Engineer: Which surface of the target does the binder cover?

Analyst: A mostly helical face of the flagellar secretion chaperone FliS, from unclassified Candidatus Tectomicrobia, with hydrophobic side chains bordered by polar and charged ones. The structures and outcomes all come from prediction, with no binding measured.

Engineer: The binder is a nanobody, and both chains are numbered sequentially, without an antibody scheme.

Target: MNARNSYAAYRDVGVKTASPVQLVVLLYEGAVKHIRKGEALLQGEDTFHEAAEHLLKAMGIITELAGVLKPHASPELARNLSGIYQYVLGLISKSLRERDPEALPEAAGIMESLGAAWREISQGAA

Starting binder, our first template: QVQLQESGGGLVQAGGSLRLSCAASGSVISKGIVGWYRQAPGKQREFVAISIKDKNYYAGSVKGRFTISRDNAKNTVYLQMNSLEPEDTAVYYCNVILGLSGYWGQGTQVTVSA

Co-folded model of the target and the binder:
């Protein structure tokens, strides 16, 4: 058994860590969760600061998605996703500047749909 | 190897319509995330439309005027462009994301005259 690769030793326990695609799916799900919490809090009274914390967290997750994908994605895929991510970040930024949740259902919808598509890939690849 | 080929571009008067087509050489349209982007002279390539499973999303500047659709039997994705404005003048590219792979077409020119 190779002592320097302790993760490989644990593979036979039957517990698997997320594949790169499965990790990406978890990030998409996290982004969606934070966008929706931010949306709900923007509709509430006196909760803008809490809404902004969630929306900024979602933006951070989206910003990091390309980095997480980069070792596993073709340059063409990375370019496609970057365009979509910039659009979604723009929707969230607009919502923060205007304190208006109107764009957030679209932002969440895009991220949720992408995450679902990646989830299917993860399950099919298994 | 998958190749995408756009067609249907051309010159059109403001207020007019065009329908762009993107035919794939491989069977990727039914399972992929498909989209359209455009690049005007001197500008960055920008998002126009994307279709993810049964949901479609559009840039604000084209919402209500452009419609993305696909024909899985023909392995083709479409962009119906109505009420065209001179600001829609650009090279239009289709793309497909399938798994961890991304594909781009060569582009088709759309020119909208005043």
């Amino acid at each position: 058994m190779n002592a320097r690769n302790s993760y490989a030793a644990y593979r036979d326990v039957g517990v698997k860590t997320a594949s790169p695609v499965q990790l990406v799916v978890l990030l998409y799900e996290g982004a969606v969760k934070h966008i929706r919490k931010g949306e709900a809090l923007l509709q509430g009274e006196d909760t803008f600061h809490e809404a902004a914390e969630h929306l900024l967290k979602a933006m951070g997750i989206i910003t990091e998605l390309a980095g997480v994908l980069k070792p596993h994605a073709s340059p063409e895929l990375a370019r496609n996703l970057s365009g979509i991510y910039q659009y979604v970040l723009g929707l969230i930024s607009k919502s923060l500047r205007e304190r208006d949740p109107e764009a957030l259902p679209e932002a969440a919808g895009i991220m949720e749909s992408l995450g679902a598509a990646w989830r299917e890939i993860s399950q099919g690849a298994a | 190897q998958v190749q995408l080929q756009e067609s249907g571009g051309g010159l059109v008067q403001a207020g007019g319509s065009l329908r762009l087509s993107c035919a794939a050489s491989g069977s990727v349209i039914s399972k992929g995330i498909v989209g359209w982007y455009r690049q005007a002279p001197g500008k960055q390539r920008e998002f126009v439309a994307i279709s993810i499973k049964d949901k479609n999303y559009y840039a604000g500047s084209v919402k209500g005027r452009f419609t993305i659709s696909r024909d899985n039997a023909k392995n083709t994705v479409y962009l119906q462009m109505n009420s065209l404005e001179p600001e829609d003048t650009a090279v239009y590219y289709c793309n497909v994301i399938l798994g961890l792979s991304g594909y781009w077409g060569q582009g088709t020119q759309v020119t909208v005259s005043a």

Every replacement is in the binder. What does Y57→V do in CDR2?

Analyst: It ranks worse, with no reliable binding pose. Y57 lies against the target's G109 and I110 and hydrogen-bonds to S113 and the G109 backbone. Valine probably cannot cover that patch.

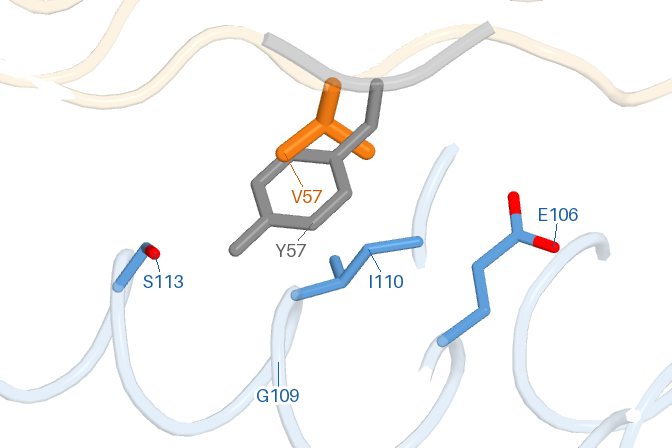
Y57→V near target G109, I110 and S113, with old side chains gray, new ones orange and target residues blue. Here and below, any dashes link polar atoms that lie close in one sampled model; the description keeps to bonds found in a majority of the models.

Engineer: And K53→G/G102→A?

Analyst: Worse than the template, and the pose is uncertain. Glycine cannot keep K53's salt bridge to target E120, while alanine may restrict CDR3 where the G102 backbone hydrogen-bonds to target S74. Either could be responsible.

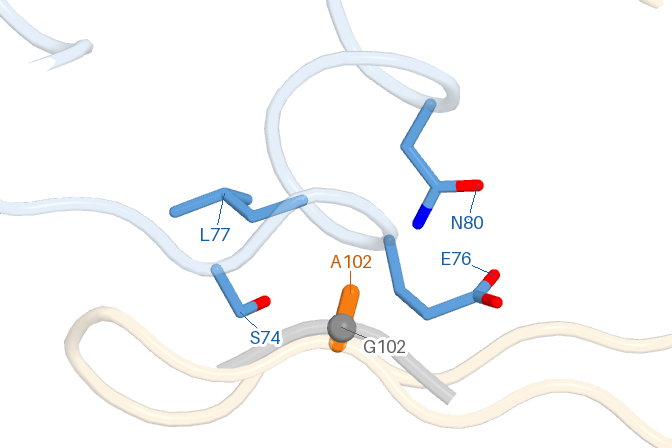
G102→A beside target S74, E76 and L77.

Engineer: What about K53→G/I97→L/S101→K?

Analyst: That ranks far worse, without a dependable pose. Besides removing the bridging charge, it reshapes CDR3's I97, which rests on target L77, N80 and L81, and puts a charge where S101 grazes S74 and L77.

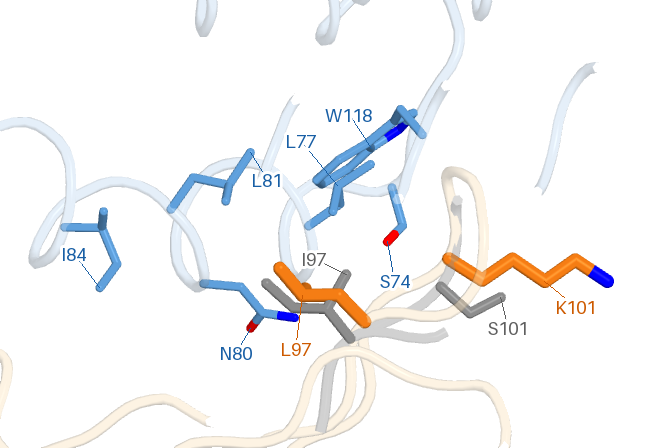
I97→L/S101→K near target S74, L77, N80 and L81.

Engineer: I97→W alone?

Analyst: It is predicted to destabilize the complex, and the placement is unclear. Tryptophan may be too bulky for isoleucine's seat on target L77, N80 and L81.

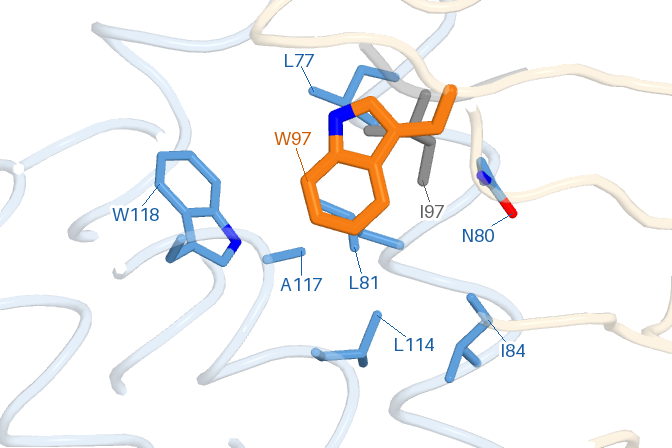
I97→W among target L77, N80, L81 and I84.

Engineer: How does I97→L/L100→R fare?

Analyst: Far worse in rank, with no trustworthy pose. L100 in CDR3 nestles against target H72, L77 and W118, a largely nonpolar setting that plausibly disfavors a charge, though the change at 97 may contribute.

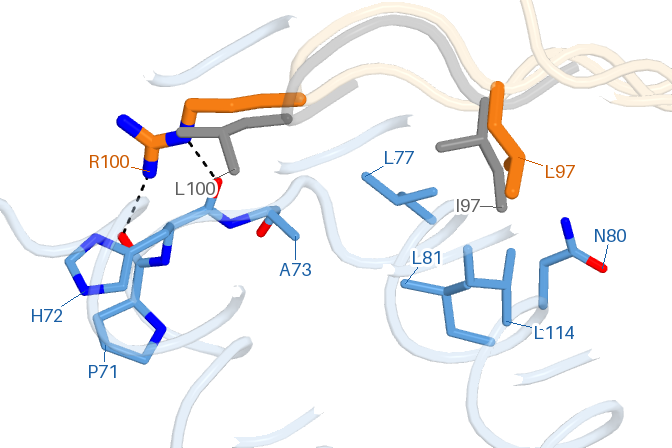
I97→L/L100→R near target H72, L77 and L81.

Engineer: Next is Y58→I/L100→M.

Analyst: This ranks better and becomes the template. In CDR2, I58 keeps the backbone hydrogen bond to target Y87, and neighboring A59 now leans on that ring. M100 retains W118 but loses leucine's packing against H72 and L77. Flexible methionine may fit more comfortably, but this step cannot separate the two replacements.

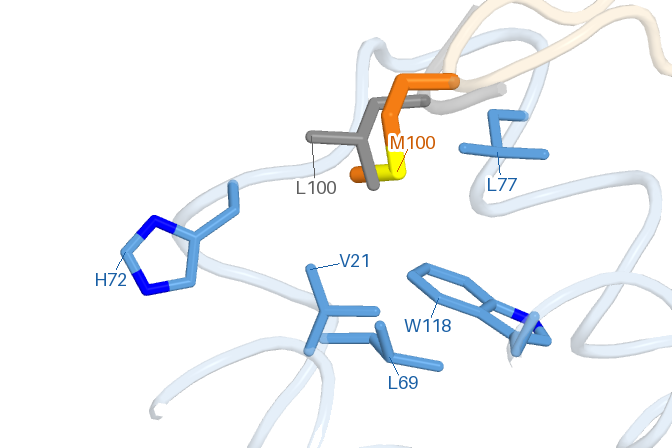
L100→M near target L69, H72, L77 and W118.

Engineer: Then K53→R/V96→Y/I97→Y?

Analyst: It ranks worse, so the template stays. R53 keeps the bridge to target E120, Y97 adds L81 to L77 and N80, and Y96 loses valine's faint touch on N80. Binder Y37 gains packing and N95 a hydrogen bond with N80, while W104 loses its bond there. These contacts don't clearly explain the drop.

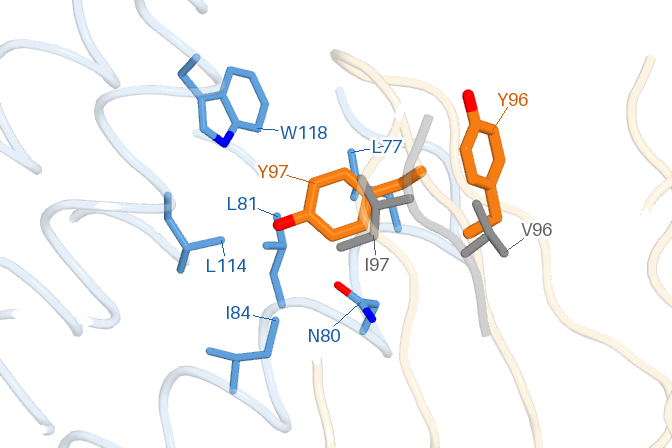
V96→Y/I97→Y near target L77, N80 and L81.

Engineer: What happens with I52→S/I97→Y?

Analyst: Strong destabilization is predicted, and the pose is unresolved. I52 in CDR2 covers target S113 and L114, so small, polar serine probably leaves a gap. Tyrosine at 97 may add to the cost.

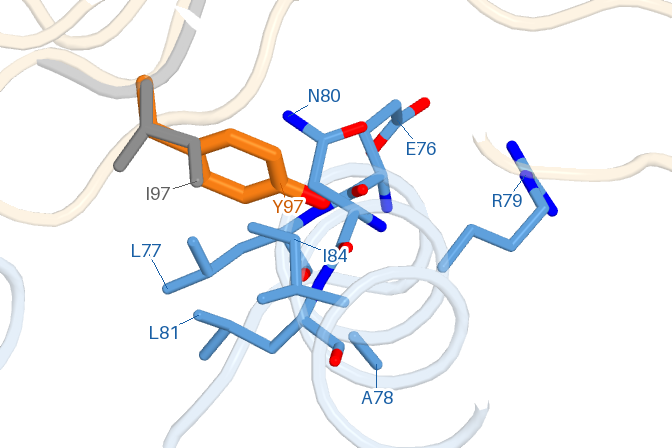
I97→Y overlaid on the template's pose, near target L77, N80 and L81.

Engineer: And I33→P/K53→R/V96→Y?

Analyst: These are predicted to stabilize the complex, and all carry forward. In CDR1, P33 settles against target A117, which I33 only brushes in the template. R53 bridges to E120, and Y96 grazes N80. Binder Y37 gains packing on N80 and F47 takes over target I84 from I50, while W104 loses its N80 hydrogen bond. Two replacements are shared with the seventh step, so adding proline, keeping I97, or both may make the difference.

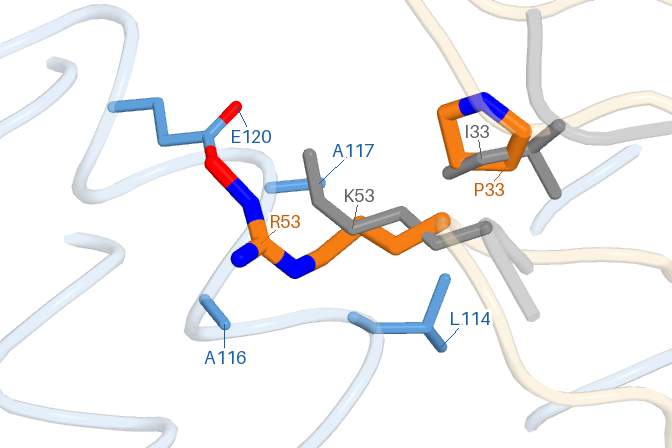
I33→P/K53→R near target A117 and E120.

Engineer: From there, R53→Y/Y57→W?

Analyst: The pair ranks far worse and has no settled pose. Tyrosine cannot form the salt bridge to target E120, and tryptophan may overfill Y57's place on G109, I110 and S113.

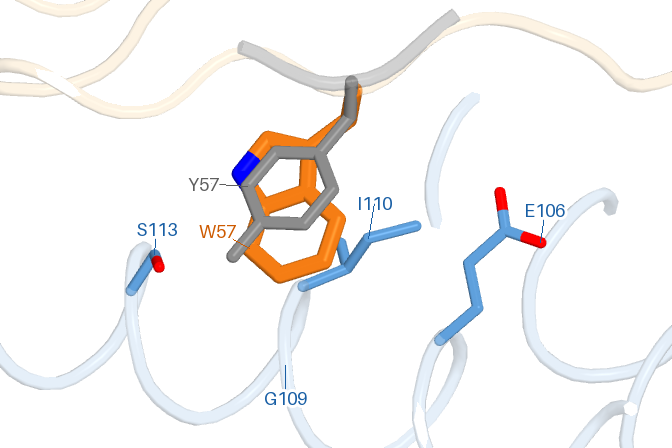
Y57→W overlaid on the template's pose, near target G109, I110 and S113.

Engineer: What if we restore starting residues with R53→K/I58→Y/M100→L?

Analyst: The design ranks far worse, its placement uncertain. In the template, M100 reaches target L69, H72 and W118, R53 pairs with E120, and I58 skims Y87 and E106. The restored residues all support a pose in the starting design, so their effect seems to depend on the surrounding sequence.

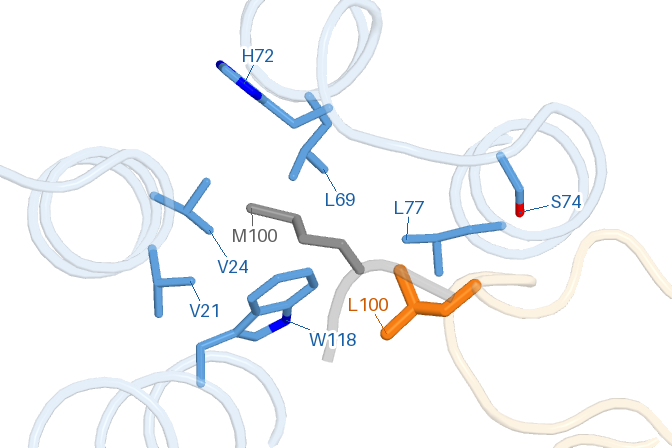
M100→L overlaid on the template's pose, near target L69, H72 and W118.

Engineer: Y57→E by itself?

Analyst: It is predicted to destabilize the complex greatly, leaving no credible pose. Glutamate lacks the ring that covers target G109 and I110, and nearby E106 may repel it.

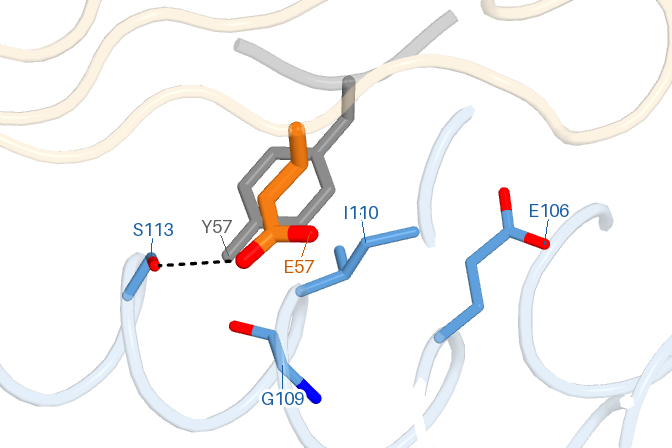
Y57→E near target E106, G109, I110 and S113.

Engineer: How about R53→F/S101→I/G102→W?

Analyst: Far worse than the template, with the pose in doubt. The charge facing target E120 is gone, and added bulk at 101 and 102 could disturb the backbone's approach to S74.

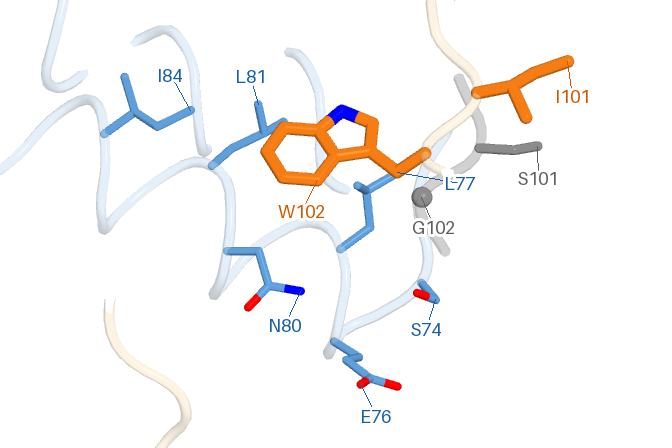
S101→I/G102→W near target S74, E76 and L77.

Engineer: And Y57→F/Y96→F?

Analyst: It ranks about level, and the template is kept. F57 still covers target G109, I110 and S113 without tyrosine's hydrogen bonds, suggesting that the ring matters more than the hydroxyl. F96 has no persistent target contact, where Y96 only grazes N80.

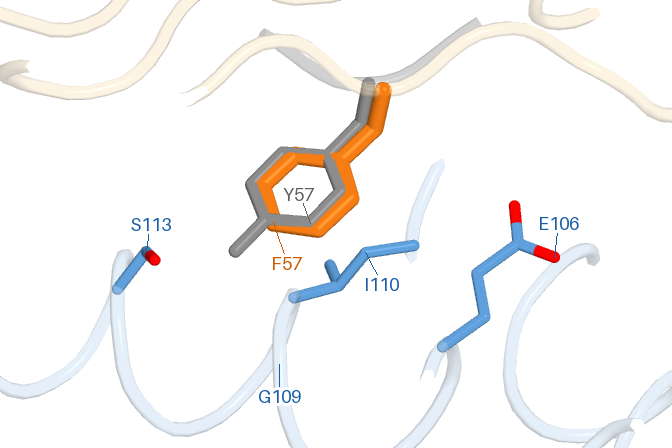
Y57→F against target G109, I110 and S113.

Engineer: What does G99→T/G102→F give?

Analyst: A far worse rank and no reliable placement. G99 passes lightly over target L77, W118 and I121, and G102 bonds to S74. Side chains here could crowd the interface or prevent bends in CDR3 that glycine allows.

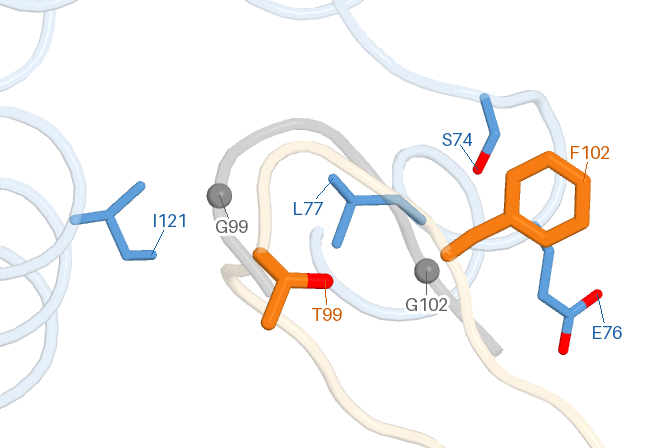
G99→T/G102→F near target S74, L77 and I121.

Engineer: Y57→Q/S101→M?

Analyst: Marked destabilization is expected, and no clear pose emerges. Glutamine can hydrogen-bond but offers no ring to target G109 and I110. Methionine also enlarges a residue that only skims S74 and L77, so the cause is uncertain.

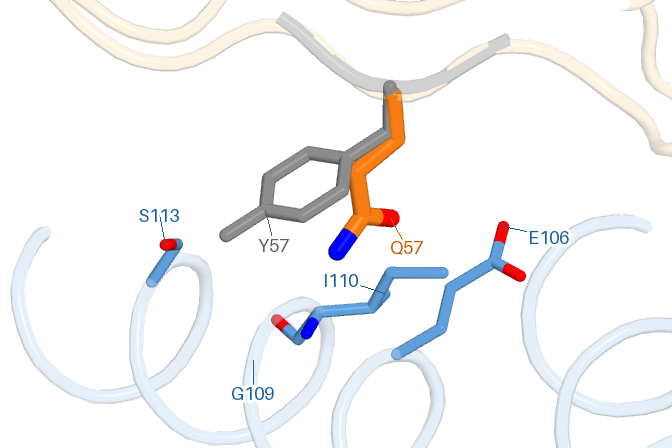
Y57→Q overlaid on the template's pose, near target G109, I110 and S113.

Engineer: Now Y57→I/I58→K/G102→I.

Analyst: That ranks far worse, with an undetermined pose. Isoleucine is hydrophobic but lacks the flat face Y57 presents to target G109. Lysine near Y87 and E106, or a branched residue facing S74, could also contribute.

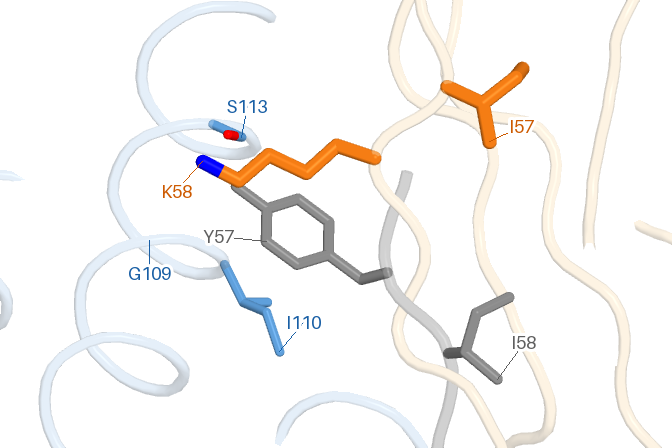
Y57→I/I58→K overlaid on the template's pose, near target G109, I110 and S113.

Engineer: What of R53→P/M100→L?

Analyst: The combination is predicted to be strongly destabilizing, and its pose is unreliable. Proline removes the charge that pairs with target E120 and constrains CDR2, while leucine may not match methionine's reach to L69.

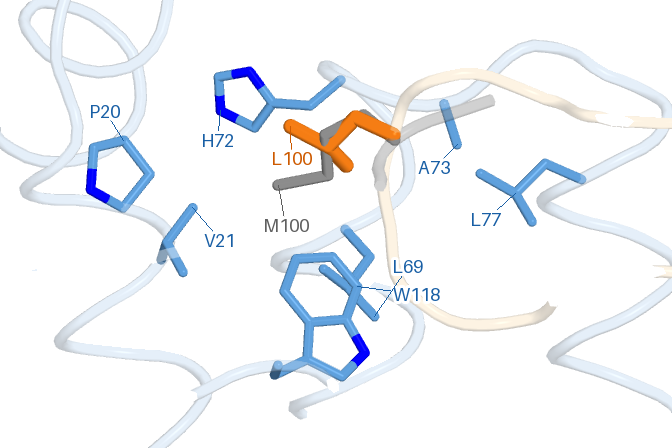
M100→L near target L69, H72 and W118.

Engineer: And N95→T?

Analyst: It ranks far better and becomes the template. At the base of CDR3, threonine packs against and hydrogen-bonds to target N80 just as asparagine does, while P33 loses its packing on A117. The contacts don't explain the gain, though threonine's preference for β-strands might steady the loop's base.

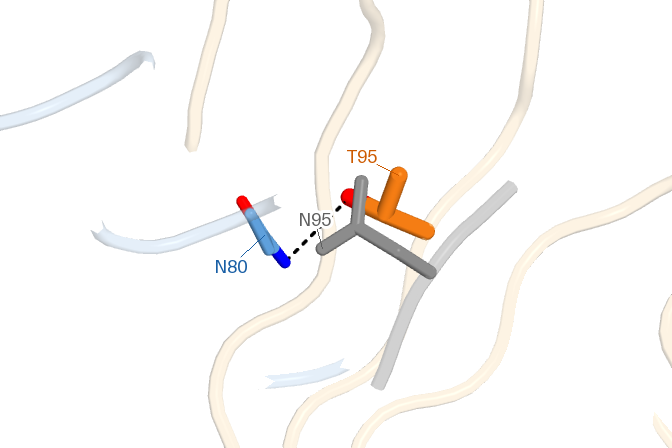
N95→T beside target N80.

Engineer: Which design comes out best overall?

Analyst: That one, carrying I33→P/K53→R/Y58→I/N95→T/V96→Y/L100→M. It ranks far better than the start, and its interface is predicted with confidence.

Final binder: QVQLQESGGGLVQAGGSLRLSCAASGSVISKGPVGWYRQAPGKQREFVAISIRDKNYIAGSVKGRFTISRDNAKNTVYLQMNSLEPEDTAVYYCTYILGMSGYWGQGTQVTVSA

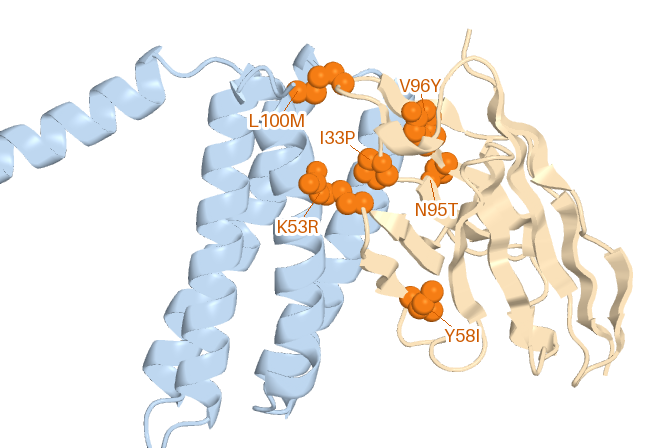
The final complex, with the target pale blue, the binder pale orange and side chains that differ from the start as orange spheres.

Engineer: So what does this target want from a binder?

Analyst: The predictions favor tyrosine or phenylalanine at 57 over target G109 and I110, and a positive charge at 53 for E120. They favor hydrophobic side chains of moderate size: I52 on L114, I97 on L77, and M100 against L69, L77 and W118. Threonine at 95, facing N80, is the one gain traced to a single replacement.

The framework also carries the interface, although no step varies it. Binder Y37 and W104 meet target N80, F47 covers I84 and Y87, and K63 pairs with E106.

The predictions argue against valine or glutamate at 57 and tryptophan at 97. They also lean against losing the charge at 53, serine at 52, arginine at 100, and enlarging G99, S101 or G102, but those changes appear only in combinations, so their individual costs remain uncertain.